Student: The target is a putative restriction endonuclease domain-containing protein from Gammaproteobacteria: MIALLLIEVADSSYRYDQKTKIPLYARHSIAEVWLFDLTHQSVEVYNAPQPSGYSQRQIARAGQQLSPRLLPKVVVNLTELFEP

The starting design is a 66-residue minibinder: NLNDVDEYTVIVIVGDRKFRITIPREDKDILFILTIEDDEVSIESDNPGVTLREITDEEYEEIINQ

Co-folded model of the target and the binder:
Amino acid sequence: MIALLLIEVADSSYRYDQKTKIPLYARHSIAEVWLFDLTHQSVEVYNAPQPSGYSQRQIARAGQQLSPRLLPKVVVNLTELFEP
Amino acid sequence: NLNDVDEYTVIVIVGDRKFRITIPREDKDILFILTIEDDEVSIESDNPGVTLREITDEEYEEIINQ
Repeated sequence: MIALLLIEVADSSYRYDQKTKIPLYARHSIAEVWLFDLTHQSVEVYNAPQPSGYSQRQIARAGQQLSPRLLPKVVVNLTELFEP
Repeated sequence: NLNDVDEYTVIVIVGDRKFRITIPREDKDILFILTIEDDEVSIESDNPGVTLREITDEEYEEIINQ
């Protein structure tokens, strides 16, 4: 069993908390990480892990269809629902 | 070793909670919708092989350290 994608879901502490976890994921050679920012409804996509961290980073928006690089047939829609 | 894998694993982390999504290996596209509402995580797909399960920290470490 191999994890080819990790999705981290974060709220208001997103930047602070993720600075402690991104290097860990890269050290474990997790091929692709999606950081879902609930506050801004955005997704940071990290690729190409190295001992020093990920060497590639891209930005996408939540609610759109996204595919992991190593799983091109897998399409993910990340959605946050709030009820008033 | 992709030819030896019957399924793919996606890890979802929400705070201290960890989830595993299992995706079957198929020749056709697989779509699922991952919904986050407060601390609740749910998944919708028309493919019955796509599943979501909360996992323990021990299970998570085993997946990450392979």

How does it sit?

Tutor: All structures and binding outcomes here are computed, not measured. The binder's first strand pairs backbone to backbone with target Leu4 through Val9, and its third strand with target Lys73 through Leu81. Its second strand reaches target Met1 and Val74, and its helix rests near target Met1, His28 and Ile30.

Student: Binder loop residue Lys28 grazes target Lys73, and helix residue Ile64 lies against target His28 and Ile30. With Lys28 to Phe and Ile64 to Val, is binding tighter or looser?

Tutor: Looser than the start, by prediction. No reliable placement emerges, so contacts cannot explain the loss or single out either substitution. The start remains our baseline, the best design so far, on which each mutant is built.

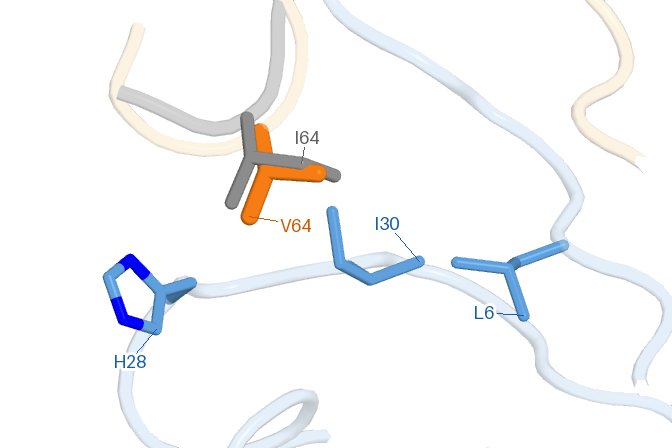
Ile64 to Val, old side chain gray and new orange, with target Leu6, His28 and Ile30 in blue. Dashes in these pictures mark polar contacts in a single prediction; the discussion ignores those that don't recur across predictions.

Student: How would you rate Asn65 to Tyr, at a binder loop position that just brushes target His28?

Tutor: A better predicted binder, so Tyr65 joins the baseline. It settles against target His28, probably because a broad ring offers more packing surface than a small amide. A like-charge approach between binder Glu37 and target Glu83 also disappears.

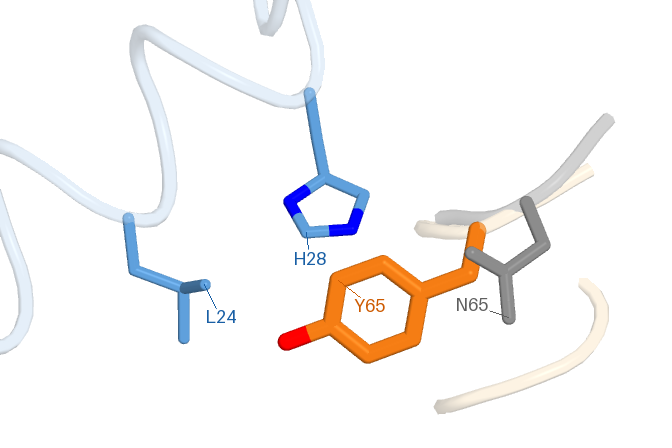
Asn65 to Tyr, with target Leu24 and His28.

Student: First-strand Val12 rests on target Ile7. Does Val12 to Ala undermine the baseline?

Tutor: Yes, predicted binding weakens. Alanine hardly reaches target Ile7, suggesting that valine's branches fill useful space. Binder Leu34 also loses its hold on target Asn77 and Leu78.

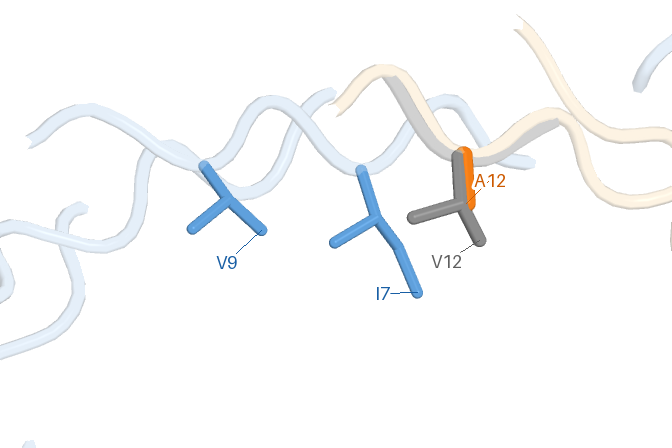
Val12 to Ala, with target Ile7 and Val9.

Student: Second-strand Ile23 touches target Val74, while third-strand Ile36 touches target Val9 and pairs with target Thr79 and Leu81. Do Ile23 to Gln and Ile36 to Lys tighten or loosen binding?

Tutor: They are predicted to loosen it greatly, and the binder's position becomes uncertain. Polar and charged groups may suit these greasy neighbors poorly, but the two effects cannot be separated.

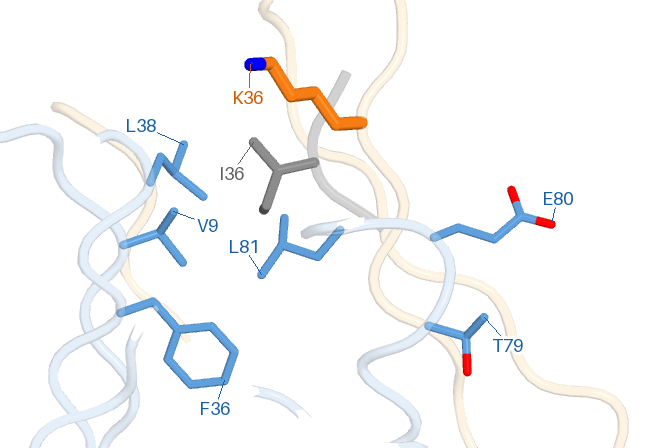
Ile36 to Lys, with target Val9, Phe36, Leu38, Thr79 and Leu81.

Student: In the binder's first strand, Val10 contacts target Leu5 and Ile7, and Ile11 pairs with their backbone while touching target Leu6. Is Val10 to Tyr with Ile11 to Glu better, worse or equivalent?

Tutor: Far worse, as modelled. Tyr10 keeps target Leu5 but trades Ile7 for Pro68, Leu71 and Val74. Glu11 keeps the backbone bonds but leaves target Leu6. Either the extra bulk or a charge amid hydrophobic residues could be responsible.

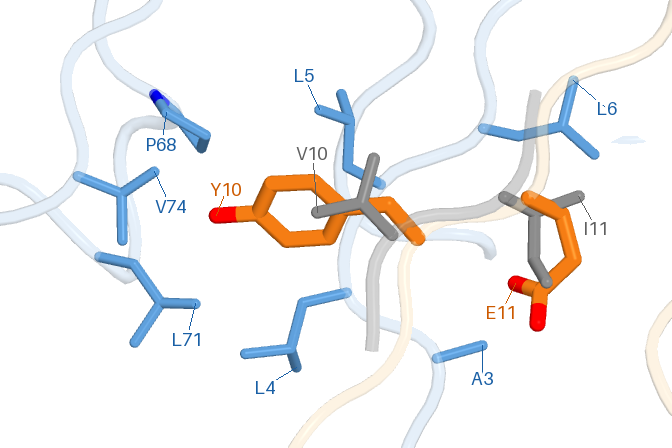
Val10 to Tyr and Ile11 to Glu, with target Leu5, Leu6, Pro68, Leu71 and Val74.

Student: First-strand Tyr8 lies against target Leu4 and Leu71. Does Tyr8 to Val compromise the baseline?

Tutor: Yes, the predicted loss is large. Valine retains target Leu71 but not Leu4, and binder Thr9 shifts its backbone bond from target Leu4 to Ala3. The ring seems to bridge a gap that valine cannot span.

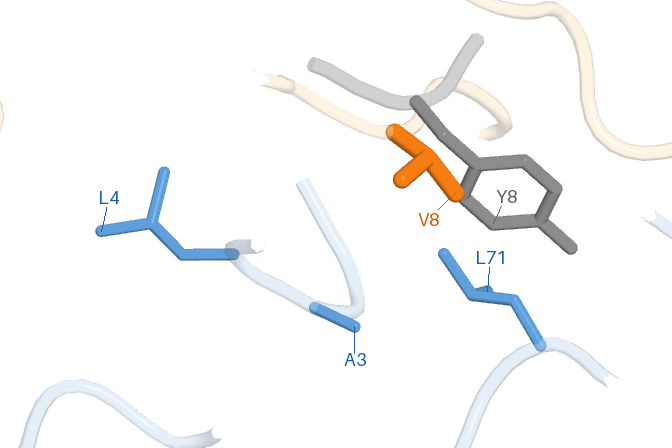
Tyr8 to Val, with target Ala3, Leu4 and Leu71.

Student: Third-strand Glu37 leans on target Leu81. Does the Glu37 to Pro mutant hold more tightly or more loosely?

Tutor: More loosely, in the prediction. Proline makes no lasting target contact, and binder Ile36 loses its backbone bond to target Leu81. Proline's constrained backbone probably disturbs the strand pairing here.

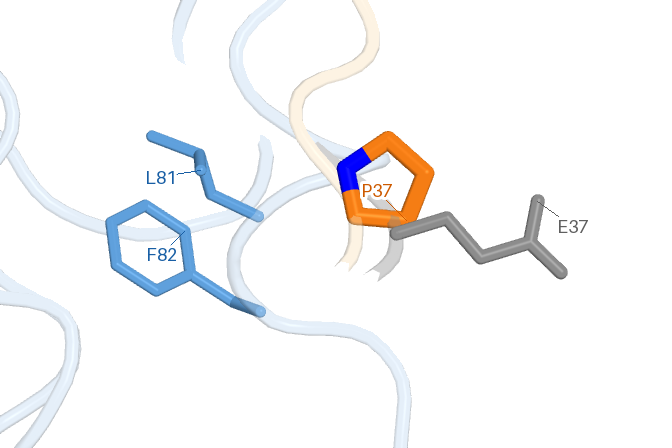
Glu37 to Pro, with target Leu81 and Phe82.

Student: Second-strand Arg20 sits against target Met1. What is the verdict on Arg20 to Gln?

Tutor: A much worse predicted binder. Glutamine only skims target Met1, and binder Ile36 loses its bond to target Leu81. Arginine's long side chain may supply reach that glutamine lacks.

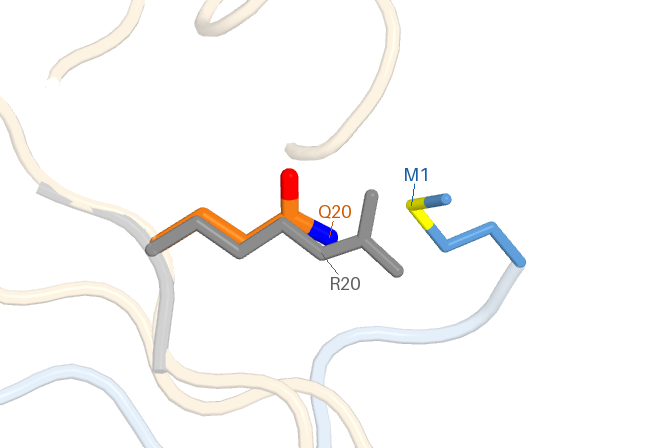
Arg20 to Gln, with target Met1.

Student: At that same contact with target Met1, does Arg20 to Tyr set the baseline back?

Tutor: Yes, predicted binding falls sharply. The ring scarcely meets target Met1, and binder Phe32 loses its backbone bond to target Asn77. Bulk alone apparently cannot replace a long, flexible, charged side chain.

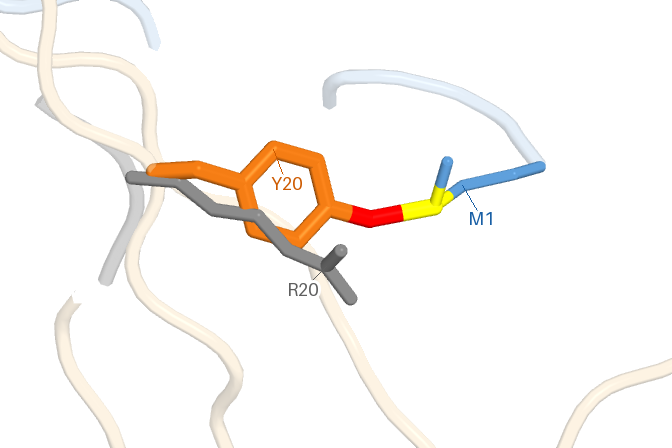
Arg20 to Tyr, with target Met1.

Student: Take Arg20 to Thr, again at target Met1, with Ile36 to Val, where isoleucine meets target Val9, Thr79 and Leu81. Tighter or looser?

Tutor: Much looser binding is expected. Thr20 has no stable target contact, and Val36 keeps target Val9 but loses the backbone bonds to Thr79 and Leu81. Either shortening could contribute.

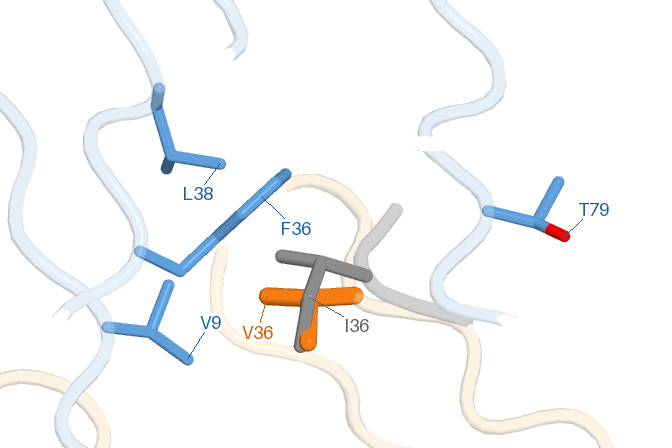
Ile36 to Val, with target Val9, Phe36, Leu38 and Thr79.

Student: Binder loop residue Asp27 hydrogen-bonds through its backbone to target Lys73. How does Asp27 to Trp compare?

Tutor: It is computed to be far worse. That bond disappears, and tryptophan finds no steady partner. Binder Thr9 also loses target Met1 and Ala3. Perhaps the large ring reshapes the loop and shifts the binder, so even a backbone contact can depend on the side chain.

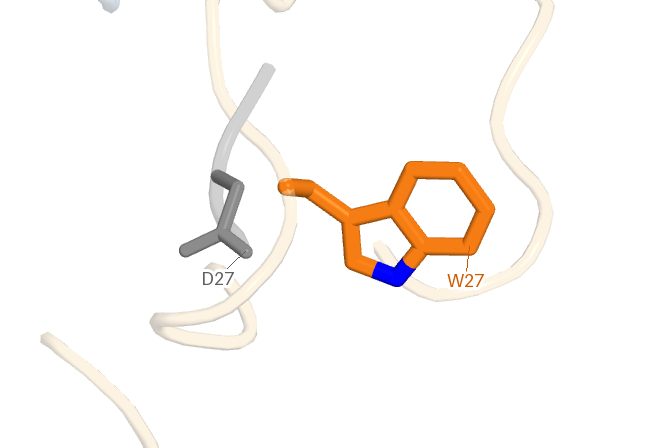
Asp27 to Trp, with the old binder laid onto the new pose.

Student: Third-strand Ile30 pairs with target Lys73 and Val75, and binder Glu37 touches target Leu81. Do Ile30 to Gly and Glu37 to Pro undermine the baseline?

Tutor: Yes, they weaken modelled binding. Gly30 loses the pairing and merely grazes target Lys73, while Pro37 again lacks a steady partner. Flexible glycine may fray the strand, but the proline alone already carries a cost, so glycine's share is unclear.

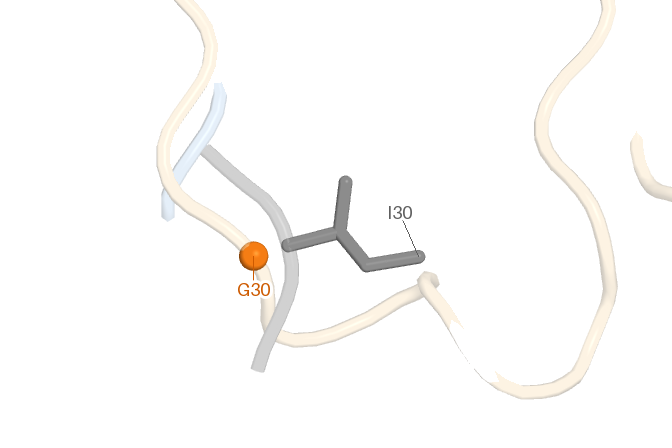
Ile30 to Gly, with the old binder laid onto the new pose.

Student: Third-strand Leu34 pairs with target Asn77 and Thr79 and nestles against Leu78. Which way does Leu34 to Phe move binding?

Tutor: Toward a far looser predicted grip. The ring reaches target Ile7, Phe36, Val76 and Leu81, but both it and binder Ile36 lose their backbone bonds to the target. It may be too bulky for this space.

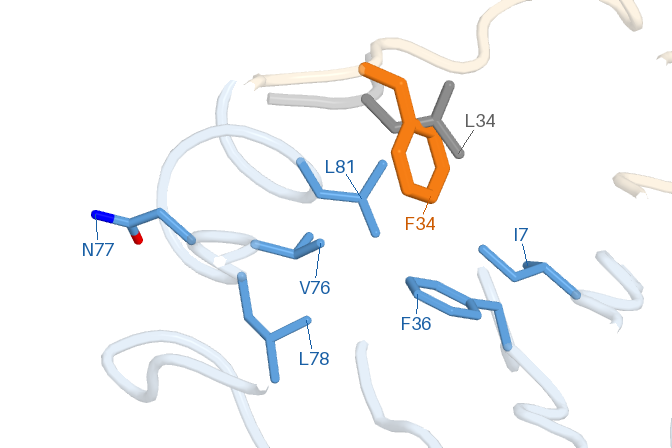
Leu34 to Phe, with target Ile7, Phe36, Val76, Asn77, Leu78 and Leu81.

Student: In the baseline's helix, Ile64 touches target Ile30. How do you rate Ile64 to Met?

Tutor: A far better predicted binder, so Met64 joins Tyr65 in the baseline. Methionine keeps target Ile30 and adds Leu6 and Tyr25. Its longer, unbranched chain probably reaches further into that hydrophobic patch.

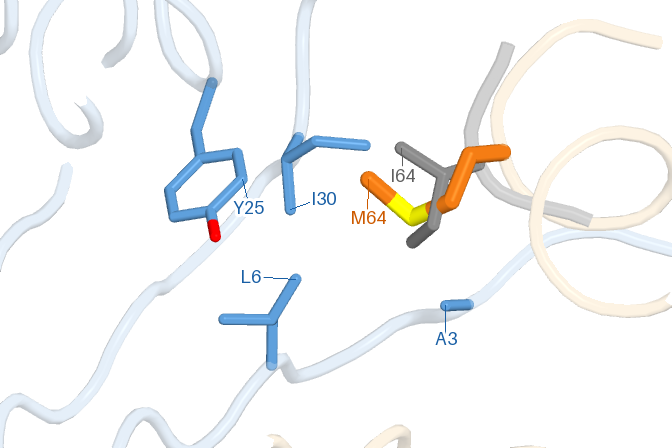
Ile64 to Met, with target Ala3, Leu6, Tyr25 and Ile30.

Student: Binder Ile11 pairs with target Leu5 and Ile7 and touches Leu6, while third-strand Thr35 meets target Leu81. Do Ile11 to Leu and Thr35 to Ile erode the fit?

Tutor: Yes, severely, according to the prediction. The binder sits differently, with Leu11 pairing with target Asn77 and Ile35 touching target Leu4. Modest changes may alter which strands pair, though neither substitution can be blamed alone.

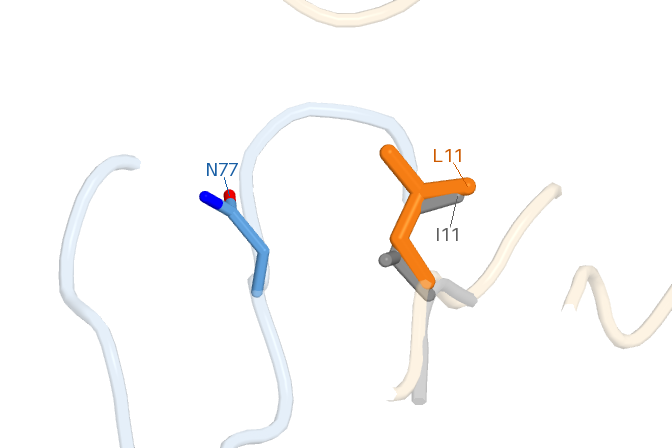
Ile11 to Leu, with target Asn77 and the old binder laid onto the new pose.

Student: First-strand Thr9 touches target Met1 and Ala3 and pairs with Leu4, and binder Arg20 shares that methionine. Is binding tighter or looser with Thr9 to Tyr and Arg20 to Ile?

Tutor: Far looser, as computed. Both new residues contact target Met1 and the pairing survives, but Tyr9 gives up target Ala3, and binder Thr35 leaves target Leu81. These small changes hardly explain so large a drop.

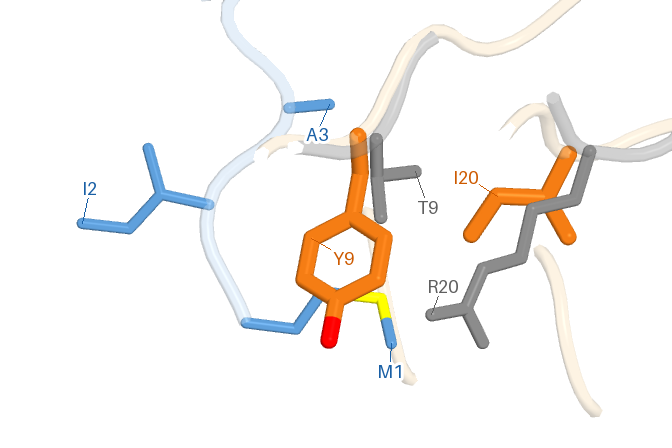
Thr9 to Tyr and Arg20 to Ile, with target Met1, Ile2 and Ala3.

Student: First-strand Val14 touches target Val9, and binder Met64 meets target Leu6, Tyr25 and Ile30. What is the verdict on Val14 to Tyr with Met64 to Ile?

Tutor: A better predicted binder, and both substitutions enter the baseline. Tyr14 keeps target Val9 and adds Leu38, while Ile64 retains only target Ile30. Binder Leu34 gains target Ile7, and binder Ile36 gains target Leu38 and Glu80. Only Tyr14 distinguishes this mutant from the earlier baseline with Ile64 and Tyr65, so it earns the credit, probably by extending the hydrophobic cluster.

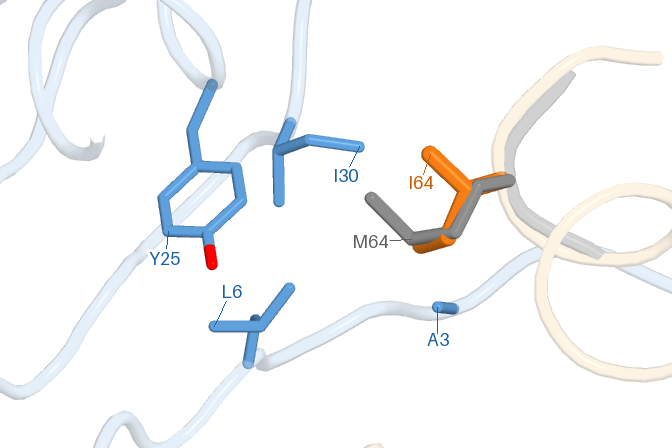
Met64 to Ile, with target Ala3, Leu6, Tyr25 and Ile30.

Student: Third-strand Phe32 covers target Val74 and Val76 and pairs with Val75 and Asn77. Does Phe32 to Ile undermine the baseline?

Tutor: No, it keeps pace in the prediction, and the baseline retains Phe32. Isoleucine loses the side-chain packing but preserves the backbone bonds, suggesting that pairing matters more here than the ring.

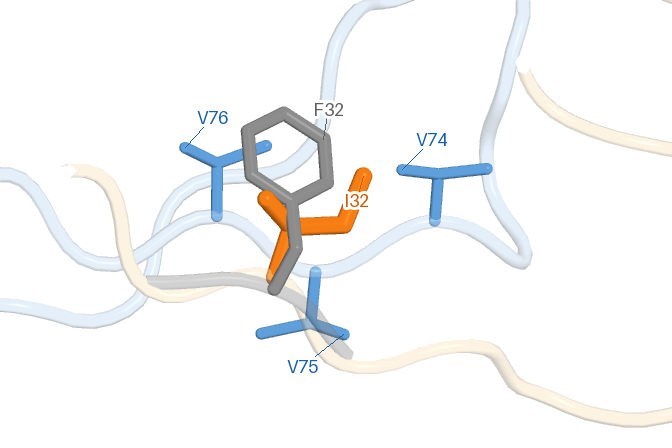
Phe32 to Ile, with target Val74, Val75 and Val76.

Student: Binder Leu34 now touches target Ile7 and Leu78 while pairing with Asn77 and Thr79. On this baseline, does Leu34 to Phe tighten or loosen binding?

Tutor: It is predicted to loosen it greatly. This time those contacts survive and the ring adds target Phe36, while binder Ile36 leaves target Glu80 and binder Asp38 leaves target Glu83. Broken pairing therefore cannot explain both results. Crowding is plausible, but the contacts do not establish it.

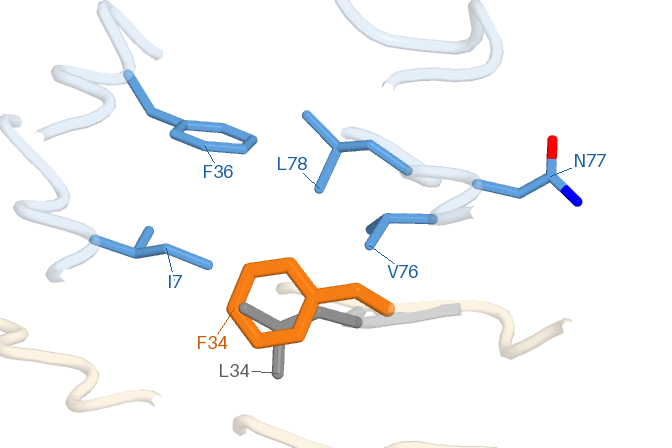
Leu34 to Phe, with target Ile7, Phe36, Val76, Asn77 and Leu78.

Student: Which design comes out best overall?

Tutor: The one carrying Val14 to Tyr and Asn65 to Tyr: NLNDVDEYTVIVIYGDRKFRITIPREDKDILFILTIEDDEVSIESDNPGVTLREITDEEYEEIIYQ

It is predicted to bind far better than the start, with a confidently modelled interface.

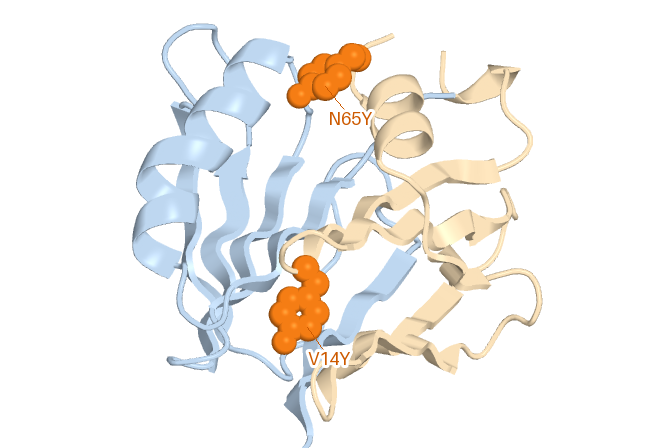
The final complex, target pale blue and binder pale orange, with side chains that differ from the start as orange spheres.

Student: What does this target want from a binder?

Tutor: The predictions favor backbone pairing along target Leu4 to Val9 and Lys73 to Leu81, supported by branched hydrophobic side chains such as binder Val10, Ile11, Val12, Leu34 and Ile36. They favor tyrosines at binder positions 8, 14 and 65, arginine at 20 beside target Met1, and aspartate over tryptophan at 27. Binder position 32 accepts phenylalanine or isoleucine. At 64, methionine is favored for its apparent reach to target Leu6 and Tyr25, though its combination with binder Tyr14 is untested.

They disfavor shrinking binder positions 8 and 12, proline at 37, and phenylalanine at 34. Charges at 11 and 36 also look risky, although that evidence comes only from paired substitutions.